User: The target is large ribosomal subunit protein uL10 from an Acetobacteraceae bacterium.

Target sequence: MNRNEKEALVTSLSKVFETANIVIVSRNEGLNAAETTELRQKVRSAGASYKVAKNRLVARALPKTSYENIADLFQGPTAISWADEPVAVAKALTDFAKTNKKFVVVGGALGNQVLDENAIKALSELPSLEELRGKIAGLVASVPSKLARLAQAPAGQVARLVAMKPEGEEA

Starting minibinder: SLAEEAAADEAHELPLRLLFFYQAVMIEKKLRESSSGEYRRGLLEARRNVESNHAEAMAWFEERRQARANQ

Folding the sequences together gives this model.
Amino acid sequence: MNRNEKEALVTSLSKVFETANIVIVSRNEGLNAAETTELRQKVRSAGASYKVAKNRLVARALPKTSYENIADLFQGPTAISWADEPVAVAKALTDFAKTNKKFVVVGGALGNQVLDENAIKALSELPSLEELRGKIAGLVASVPSKLARLAQAPAGQVARLVAMKPEGEEA
Amino acid sequence: SLAEEAAADEAHELPLRLLFFYQAVMIEKKLRESSSGEYRRGLLEARRNVESNHAEAMAWFEERRQARANQ
């Protein structure tokens, strides 16, 4: 890869780290071509992207992004997966790791929150966003009222802001 | 029981983290689309509240884990 191609890759990676809602770091310990094709298909079916990049190029792309705090995960033969919807990609990668021991989920981040391997597995088992919205009422009823209030207050705050000042008013 | 309590906490903690995450993502998107004024100031306050409430909720779960570990 020449210097221009490396610079383009770093720029592309920086854009991923600026815009992705979830990034998952995995380690590939010798997947063959057929296994790699299967992985890419499963990730694509989950609405996600998968890329192998040299760790030093990733290190050039992480600064000043929300994902700067996962830099330590990029040791060894690593790859990144990213998506807007966090549950489907987490499930695809976790399921693939169950059937192929050469593929290991290392960790990642959900926005600015670092996730270890166990957190990614737990995320993979959560219901879809729509189902989660329906379960909020049950969740609120089953926890102390303090937690319920903490979870619901910001949503109400934003809803009132949007209702009073539609996004176009300031343009 | 302690085991039932721990299982209930685990069943709630990660969905709550996901809810706070979606709130934060929504607010950031709206901030990128805003320019200035009272609406943007309100969004910045909402972002601070999400961060604070998220941290407080996670501390609640951590305190309970510590309490169970001491029993």

All structures and binding changes here are computed from modelled interfaces rather than measured.

What do p.Pro15Lys and p.Gly42Met do to the starting binder?

Model: They are expected to enhance affinity greatly, and this variant becomes the reference, the design to beat. In the binder's first helix, Lys15 keeps proline's contact with target Leu126 and adds a salt bridge to Glu125. In the second helix, Met42 rests against target Leu161, which glycine hardly reaches. Either replacement could account for the gain.

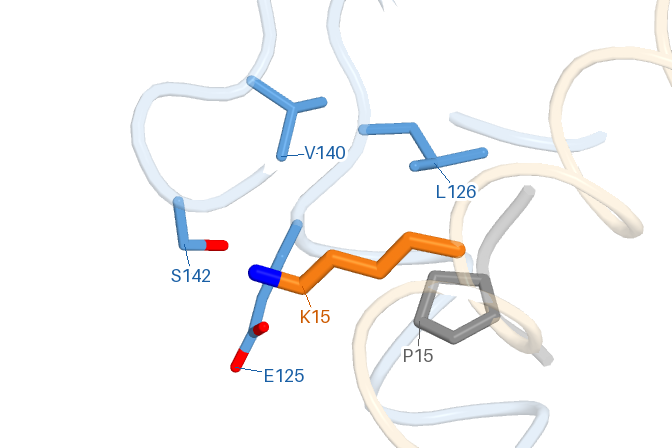
Binder p.Pro15Lys near target Glu125 and Leu126, with the old side chain gray, the new one orange and target residues blue. Dashes in these pictures mark polar contacts in a single prediction; a bond that most other predictions lack is treated as absent in the text.

User: What about p.Leu18Phe, p.Gln23Phe, p.Lys29Tyr and p.Asn53Phe?

Model: Predicted binding is much weaker, and no reliable complex emerges. In the reference, binder Leu18 fits against target Ala119, Ala122 and Leu123, while binder Lys29 pairs with target Asp84. Binder Gln23 and Asn53 hydrogen-bond to the target backbone. Phenylalanine side chains cannot make those bonds, and the added rings may crowd the interface.

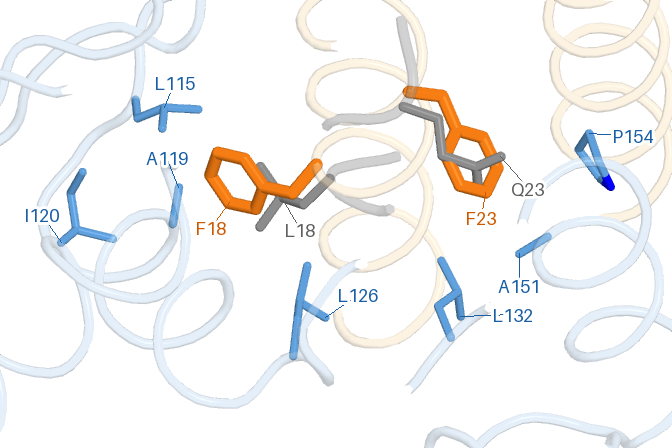
Binder p.Gln23Phe and p.Leu18Phe overlaid on the reference pose, near target Ala119, Leu132 and Ala151.

User: How does a variant with p.Met26Tyr, p.Arg32Tyr and p.Asn49Tyr fare?

Model: It is predicted to diminish binding sharply, leaving the binder's placement uncertain. Binder Met26 ordinarily lies against target Leu129 and Val162, and binder Asn49 hydrogen-bonds to target Gln157. A rigid tyrosine may be a poor substitute for either the flexible methionine or the short amide.

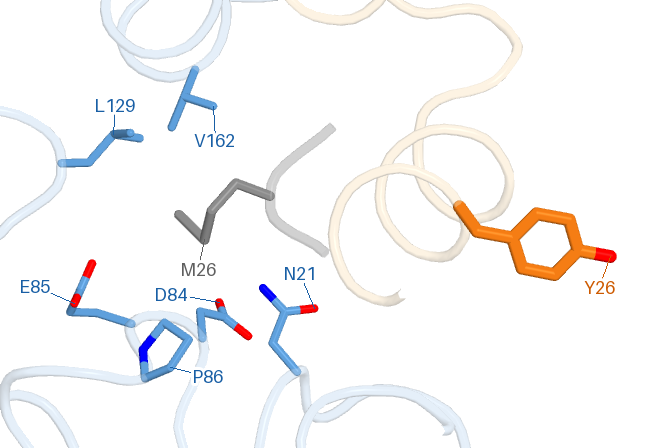
Binder p.Met26Tyr superimposed on the reference pose, beside target Pro86, Leu129 and Val162.

User: And p.Leu16Ile, p.Tyr22Phe and p.Gly37Thr?

Model: These are expected to reduce affinity substantially. Binder Phe22 stays against target Pro86, Val87 and Leu129 but loses tyrosine's hydrogen bonds to Glu85 and the Leu129 backbone. Binder Ile16 keeps leucine's partners, and position 37 has no lasting contact either way. The missing hydroxyl is therefore the likeliest cause, though it is not tested alone.

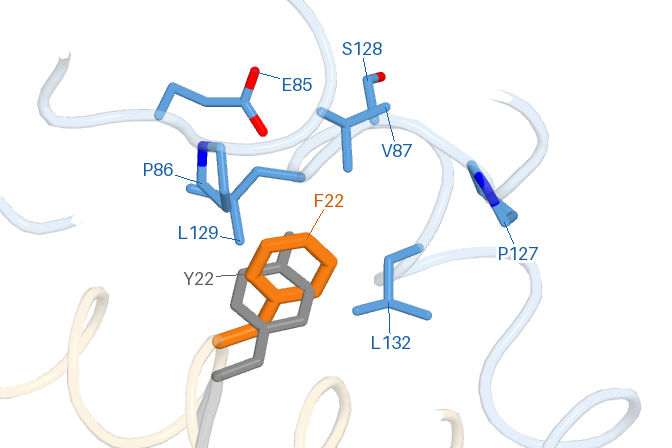
Binder p.Tyr22Phe among target Glu85, Pro86, Val87 and Leu129.

User: What happens with p.Lys30Ser and p.Asn53Pro?

Model: Predicted binding is far weaker, and the binder shifts on the target. Its shorter Ser30 only grazes target Val162, where lysine makes contact, and its Pro53 gives up the hydrogen bond to the backbone of target Leu150. Proline also lacks the backbone hydrogen that helices rely on, so it may distort the second helix.

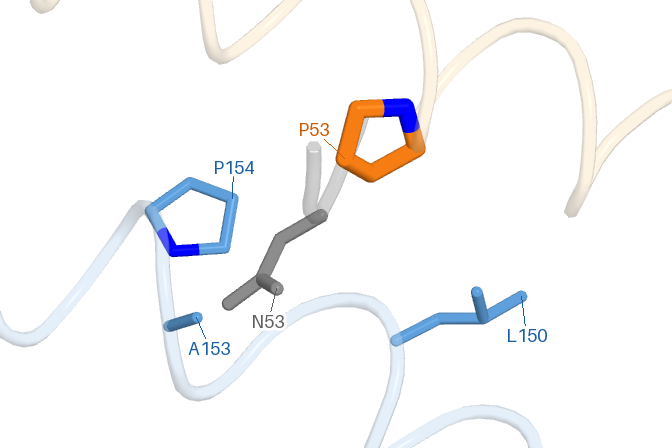
Binder p.Asn53Pro beside target Leu150, Ala153 and Pro154.

User: How about p.Lys15Trp, p.Met26Tyr, p.Ser35His and p.Asn53Trp?

Model: The set is expected to reduce affinity greatly, with no dependable bound arrangement. Binder Trp15 cannot form lysine's salt bridge to target Glu125, and large rings displace binder Met26 and Asn53, both interface residues. Excess bulk there seems a likelier cause than the replacement of binder Ser35, a loop residue with no consistent target partner.

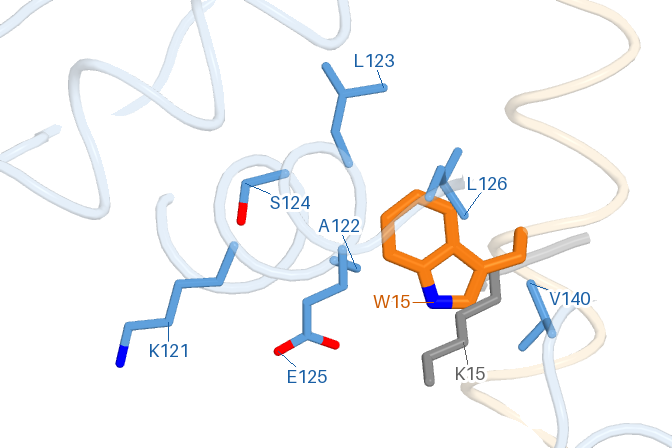
Binder p.Lys15Trp placed on the reference pose, near target Glu125, Leu126 and Val140.

User: What is the effect of p.Lys15Tyr, p.Phe20Asn and p.Met26Lys?

Model: They are predicted to diminish binding severely, and the complex cannot be modelled with confidence. In the reference, binder Phe20 covers target Leu150 and Ala151, and binder Met26 also has nonpolar partners. Burying an amide and a charge there would probably cost interactions with water and return little.

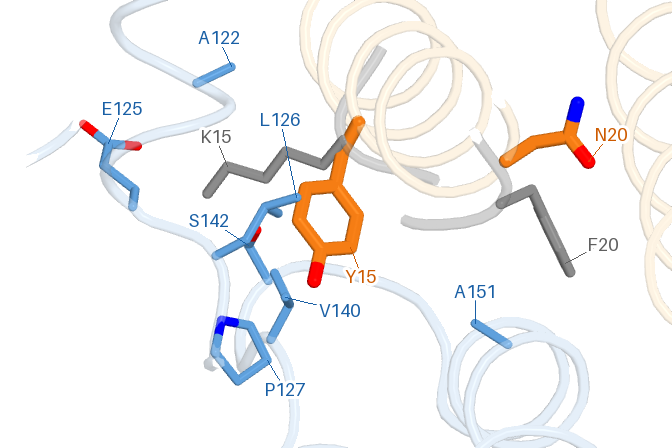
Binder p.Lys15Tyr and p.Phe20Asn overlaid on the reference pose, with target Glu125, Leu126 and Ala151.

User: Suppose the replacements are p.Leu14Met, p.Lys15Glu, p.Arg32Gln and p.Val50Thr.

Model: Predicted binding is much weaker, without a trustworthy pose. Binder Glu15 would put a negative charge near target Glu125, possibly turning attraction into repulsion. Binder Thr50 adds a hydroxyl where valine meets target Pro154, and binder Met14 reshapes the side chain facing target Ala119 and Ala122. Their effects cannot be separated.

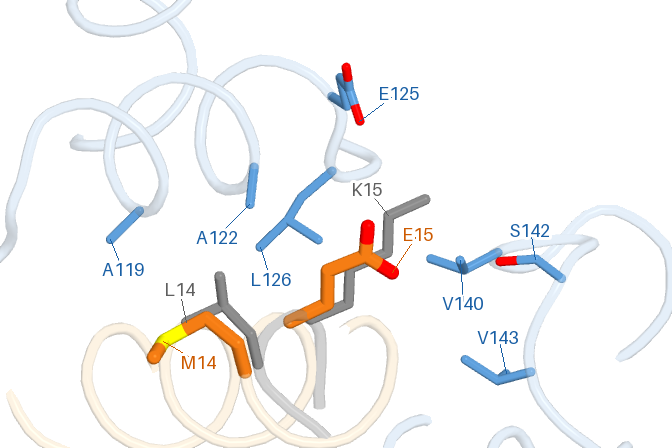
Binder p.Lys15Glu and p.Leu14Met set on the reference pose, near target Ala119, Ala122 and Glu125.

User: What comes of p.Leu19Lys, p.Tyr22Trp, p.Met26Lys and p.Ala57Phe?

Model: This variant is expected to reduce affinity steeply, and its docking is unresolved. Binder Leu19 normally nestles among target Leu126, Pro127, Leu132 and Ala151, so lysines here and at binder position 26 would bring charge to hydrophobic surfaces. Binder Trp22 is also larger than tyrosine and lacks its hydroxyl. Any of these could contribute.

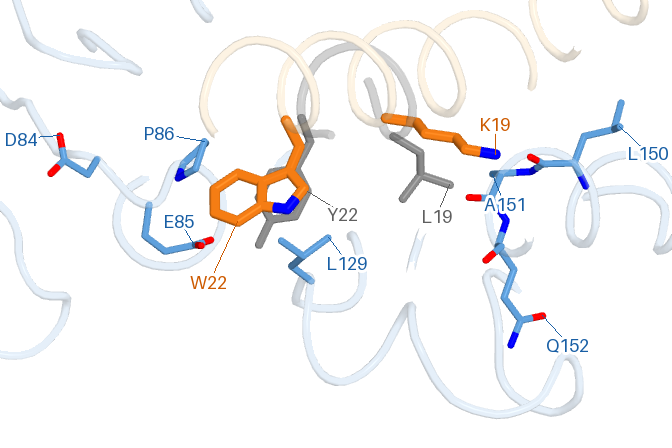
Binder p.Tyr22Trp and p.Leu19Lys superimposed on the reference pose, with target Glu85, Leu129 and Ala151.

User: And p.Phe21Arg, p.Gln23Leu, p.Asn53Ser and p.His54Tyr?

Model: Together they are predicted to boost binding, and all are carried into the new reference. Binder Arg21 still leans on target Leu110 and adds hydrogen bonds to its backbone and to Asn112. Binder Leu23 loses glutamine's bond to the backbone of target Ala151 but stays against Ala155 and Val158, nonpolar neighbours that plausibly suit it. Binder Ser53 preserves the bond to target Leu150, while binder Tyr54 makes no regular contact. No single replacement can be credited.

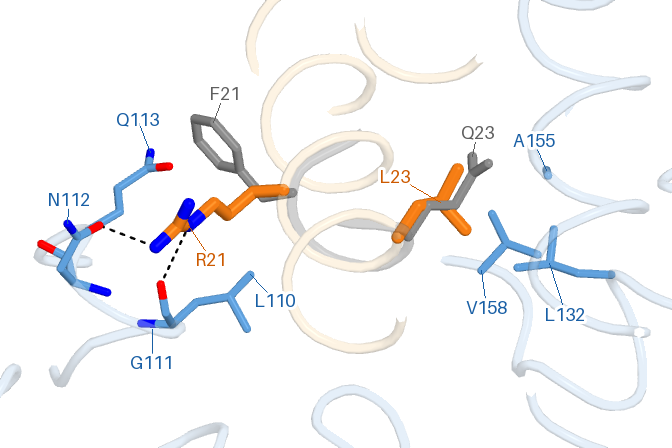
Binder p.Gln23Leu and p.Phe21Arg with target Leu110, Asn112, Ala155 and Val158.

User: How do p.Lys15Met, p.Gly37Arg and p.Glu45Gln compare with that reference?

Model: Predicted binding is stronger, so this variant takes over as the reference. The contacts do not explain why. Binder Met15 forfeits the salt bridge to target Glu125 and only brushes Leu126 and Leu139, suggesting that the bridge is dispensable. As before, binder position 37 has no stable partner, and position 45 scarcely reaches target Gln157.

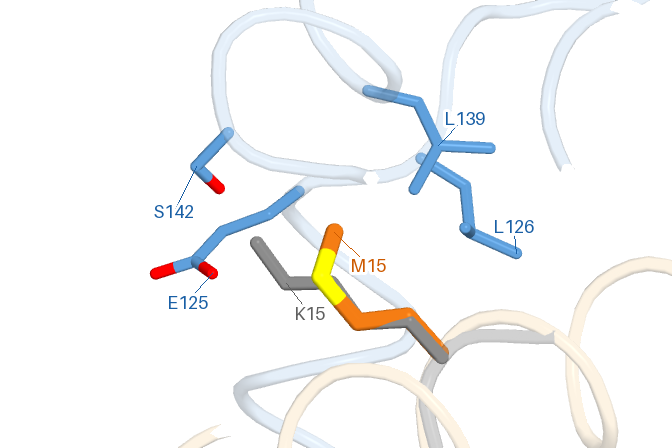
Binder p.Lys15Met near target Glu125, Leu126, Leu139 and Ser142.

User: What about p.Leu18Phe, p.Leu43Val and p.Ser53Asn?

Model: They are expected to reduce affinity markedly, and no convincing complex forms in the model. Binder Asn53 is compatible with earlier references, which points toward the other replacements. Binder Phe18 may be too large for the surface at target Ala119, Ala122 and Leu123, and binder Val43 may fall short of target Leu161, which leucine reaches.

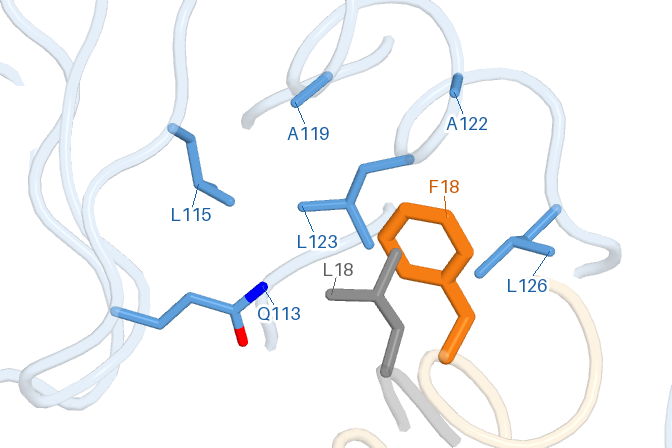
Binder p.Leu18Phe beside target Ala119, Ala122 and Leu123.

User: What do p.Leu23Tyr, p.Lys29Asn, p.Lys30Arg and p.Ala57Ile give?

Model: Much weaker predicted binding, with the binder's position in doubt. Binder Tyr23 may overfill leucine's place against target Ala155 and Val158, consistent with the earlier variant carrying phenylalanine there. However, the replaced binder lysines also have partners, Lys29 touching target Asn21 and Asp84, and Lys30 touching target Val162.

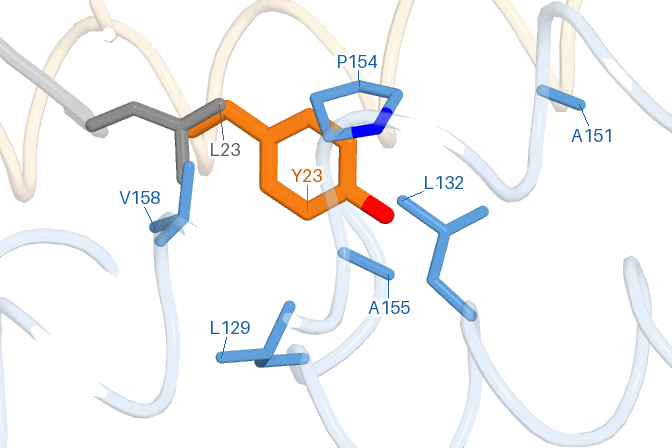
Binder p.Leu23Tyr near target Pro154, Ala155 and Val158.

User: How does the binder respond to p.Arg32Met, p.Tyr39Lys and p.Glu56Lys?

Model: The combination is predicted to diminish binding greatly. Binder Met32 loses arginine's hydrogen bond to target Asn21. Binder Lys39 bonds to the backbone of target Met164 and Lys165, but gives up tyrosine's bond to the Leu161 backbone and its packing against Leu161 and Met164. Binder position 56 still touches target Leu150. The new hydrogen bonds apparently do not make up for what is lost.

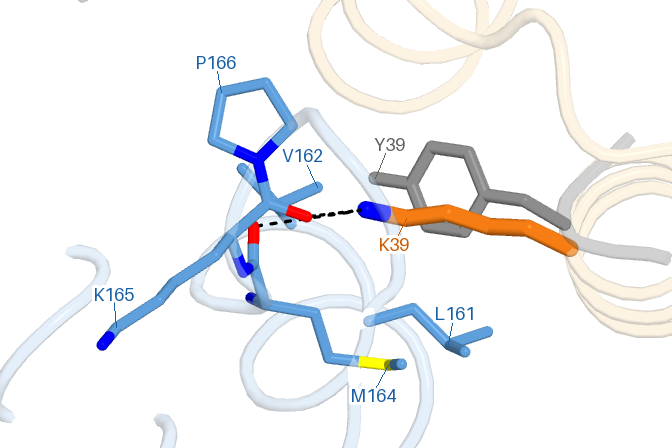
Binder p.Tyr39Lys with target Leu161, Met164 and Lys165.

User: And p.Leu18Phe paired with p.Phe20Trp?

Model: The pair is expected to reduce affinity sharply, and no pose is well supported. Both enlarge binder side chains that already meet target alanines, Ala119 and Ala122 for position 18 and Ala151 for position 20. Every variant so far with binder Phe18 lacks a reliable pose, which suggests crowding, although that replacement never appears alone.

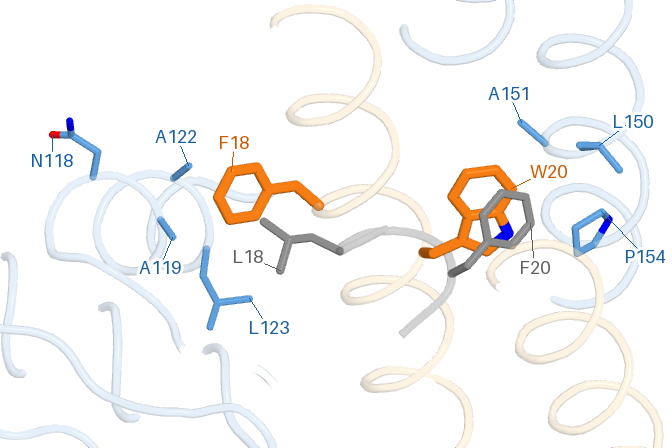
Binder p.Leu18Phe and p.Phe20Trp near target Ala119, Ala122, Leu150 and Ala151.

User: What follows from p.Arg21Pro, p.Lys30Asn and p.Glu56Phe?

Model: Predicted binding is far weaker. Binder Pro21 still touches target Leu110 but may disrupt the first helix, whose Leu14, Leu19 and Met26 all lose contacts. Binder Asn30 hardly reaches target Val162, and binder Lys29 ends up near the like charge of target Lys165. Binder Phe56 gains contact with target Leu147, evidently too little to compensate.

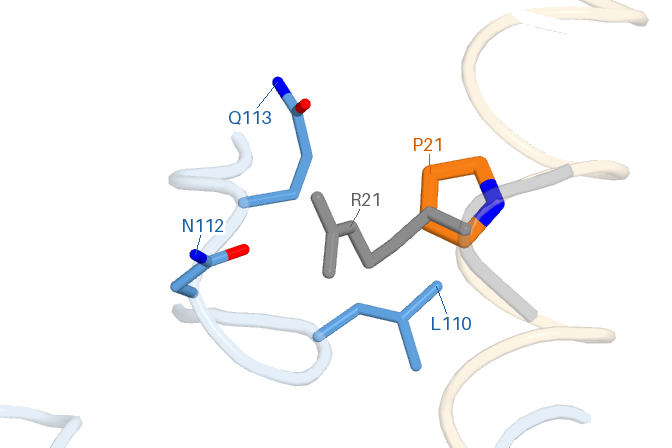
Binder p.Arg21Pro beside target Leu110, Asn112 and Gln113.

User: What about p.Phe20Leu, p.Tyr22His, p.Lys29His and p.Phe61Tyr?

Model: These are predicted to diminish binding substantially. Binder His22 retains a hydrogen bond to target Glu85 but not the one to the Leu129 backbone, and binder Leu20 loses phenylalanine's contact with target Ala151. Binder His29 adds a bond to target Asn21, and binder Tyr61 stays on target Leu147. The shorter reach at binder positions 20 and 22 is thus a plausible cause.

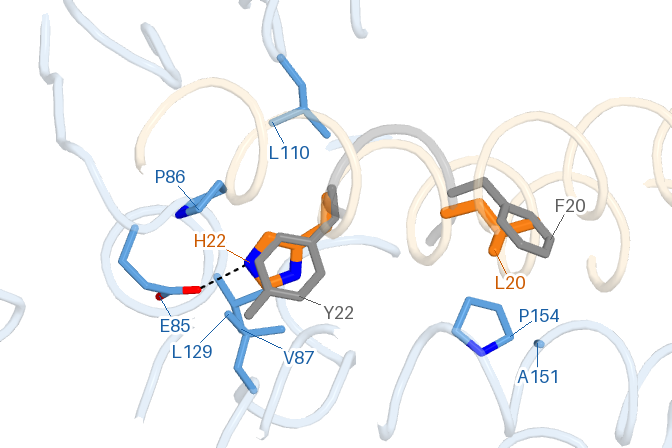
Binder p.Tyr22His and p.Phe20Leu with target Glu85, Leu129, Ala151 and Pro154.

User: How do p.Leu18Ala and p.Tyr22Ala fare?

Model: They are expected to reduce affinity greatly. Binder Ala18 no longer reaches target Ala119, Ala122 or Leu123. Binder Ala22 touches target Leu126 but loses tyrosine's hydrogen bonds and its packing around Pro86 and Leu129. Alanine favors helices, so the loss probably reflects missing side-chain contacts.

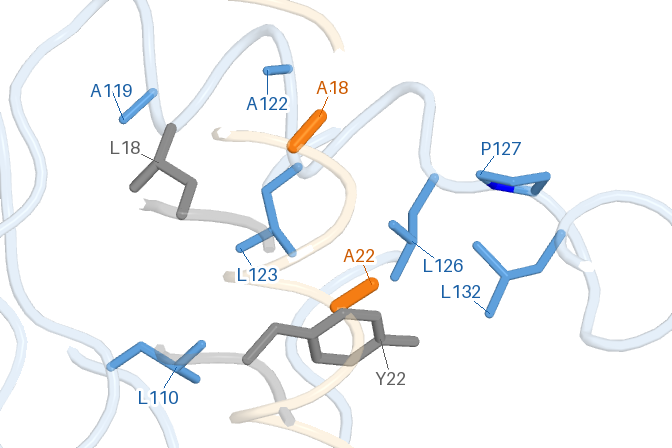
Binder p.Tyr22Ala and p.Leu18Ala near target Ala119, Leu123 and Leu126.

User: Which design is best overall?

Model: The current reference, whose predicted binding is far stronger than the starting binder's. It carries p.Pro15Met, p.Phe21Arg, p.Gln23Leu, p.Gly37Arg, p.Gly42Met, p.Glu45Gln, p.Asn53Ser and p.His54Tyr, and its interface is modelled with confidence.

Final sequence: SLAEEAAADEAHELMLRLLFRYLAVMIEKKLRESSSREYRRMLLQARRNVESSYAEAMAWFEERRQARANQ

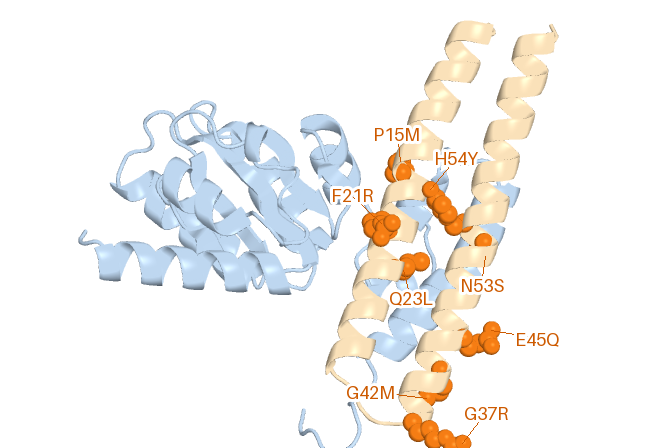
The whole final complex, with the target pale blue, the binder pale orange and side chains that differ from the start as orange spheres.

User: What does this target want from a binder?

Model: The predictions favor closely fitted hydrophobic side chains with well-placed hydrogen bonds, though each position's preference is inferred from grouped replacements. In the binder's first helix, they favor Tyr22, which lies against target Pro86 and Val87 while bonding to Glu85 and the Leu129 backbone. Around it, they favor medium-sized nonpolar side chains at binder positions 18, 19, 23 and 26, phenylalanine at 20, and arginine at 21 against target Leu110.

In the second helix, they favor binder Tyr39, Met42 and Leu43 around target Leu161, and small polar residues at 49 and 53 that bond to target Gln157 and the Leu150 backbone. Binder Trp60 and Phe61 supply aromatic cover for target Leu147.

At binder positions, the predictions argue against aromatic rings at 18, 23, 26 or 53, lysine at the hydrophobic sites 19 and 26, proline within the helices at 21 or 53, and trading away Tyr22, even for another ring.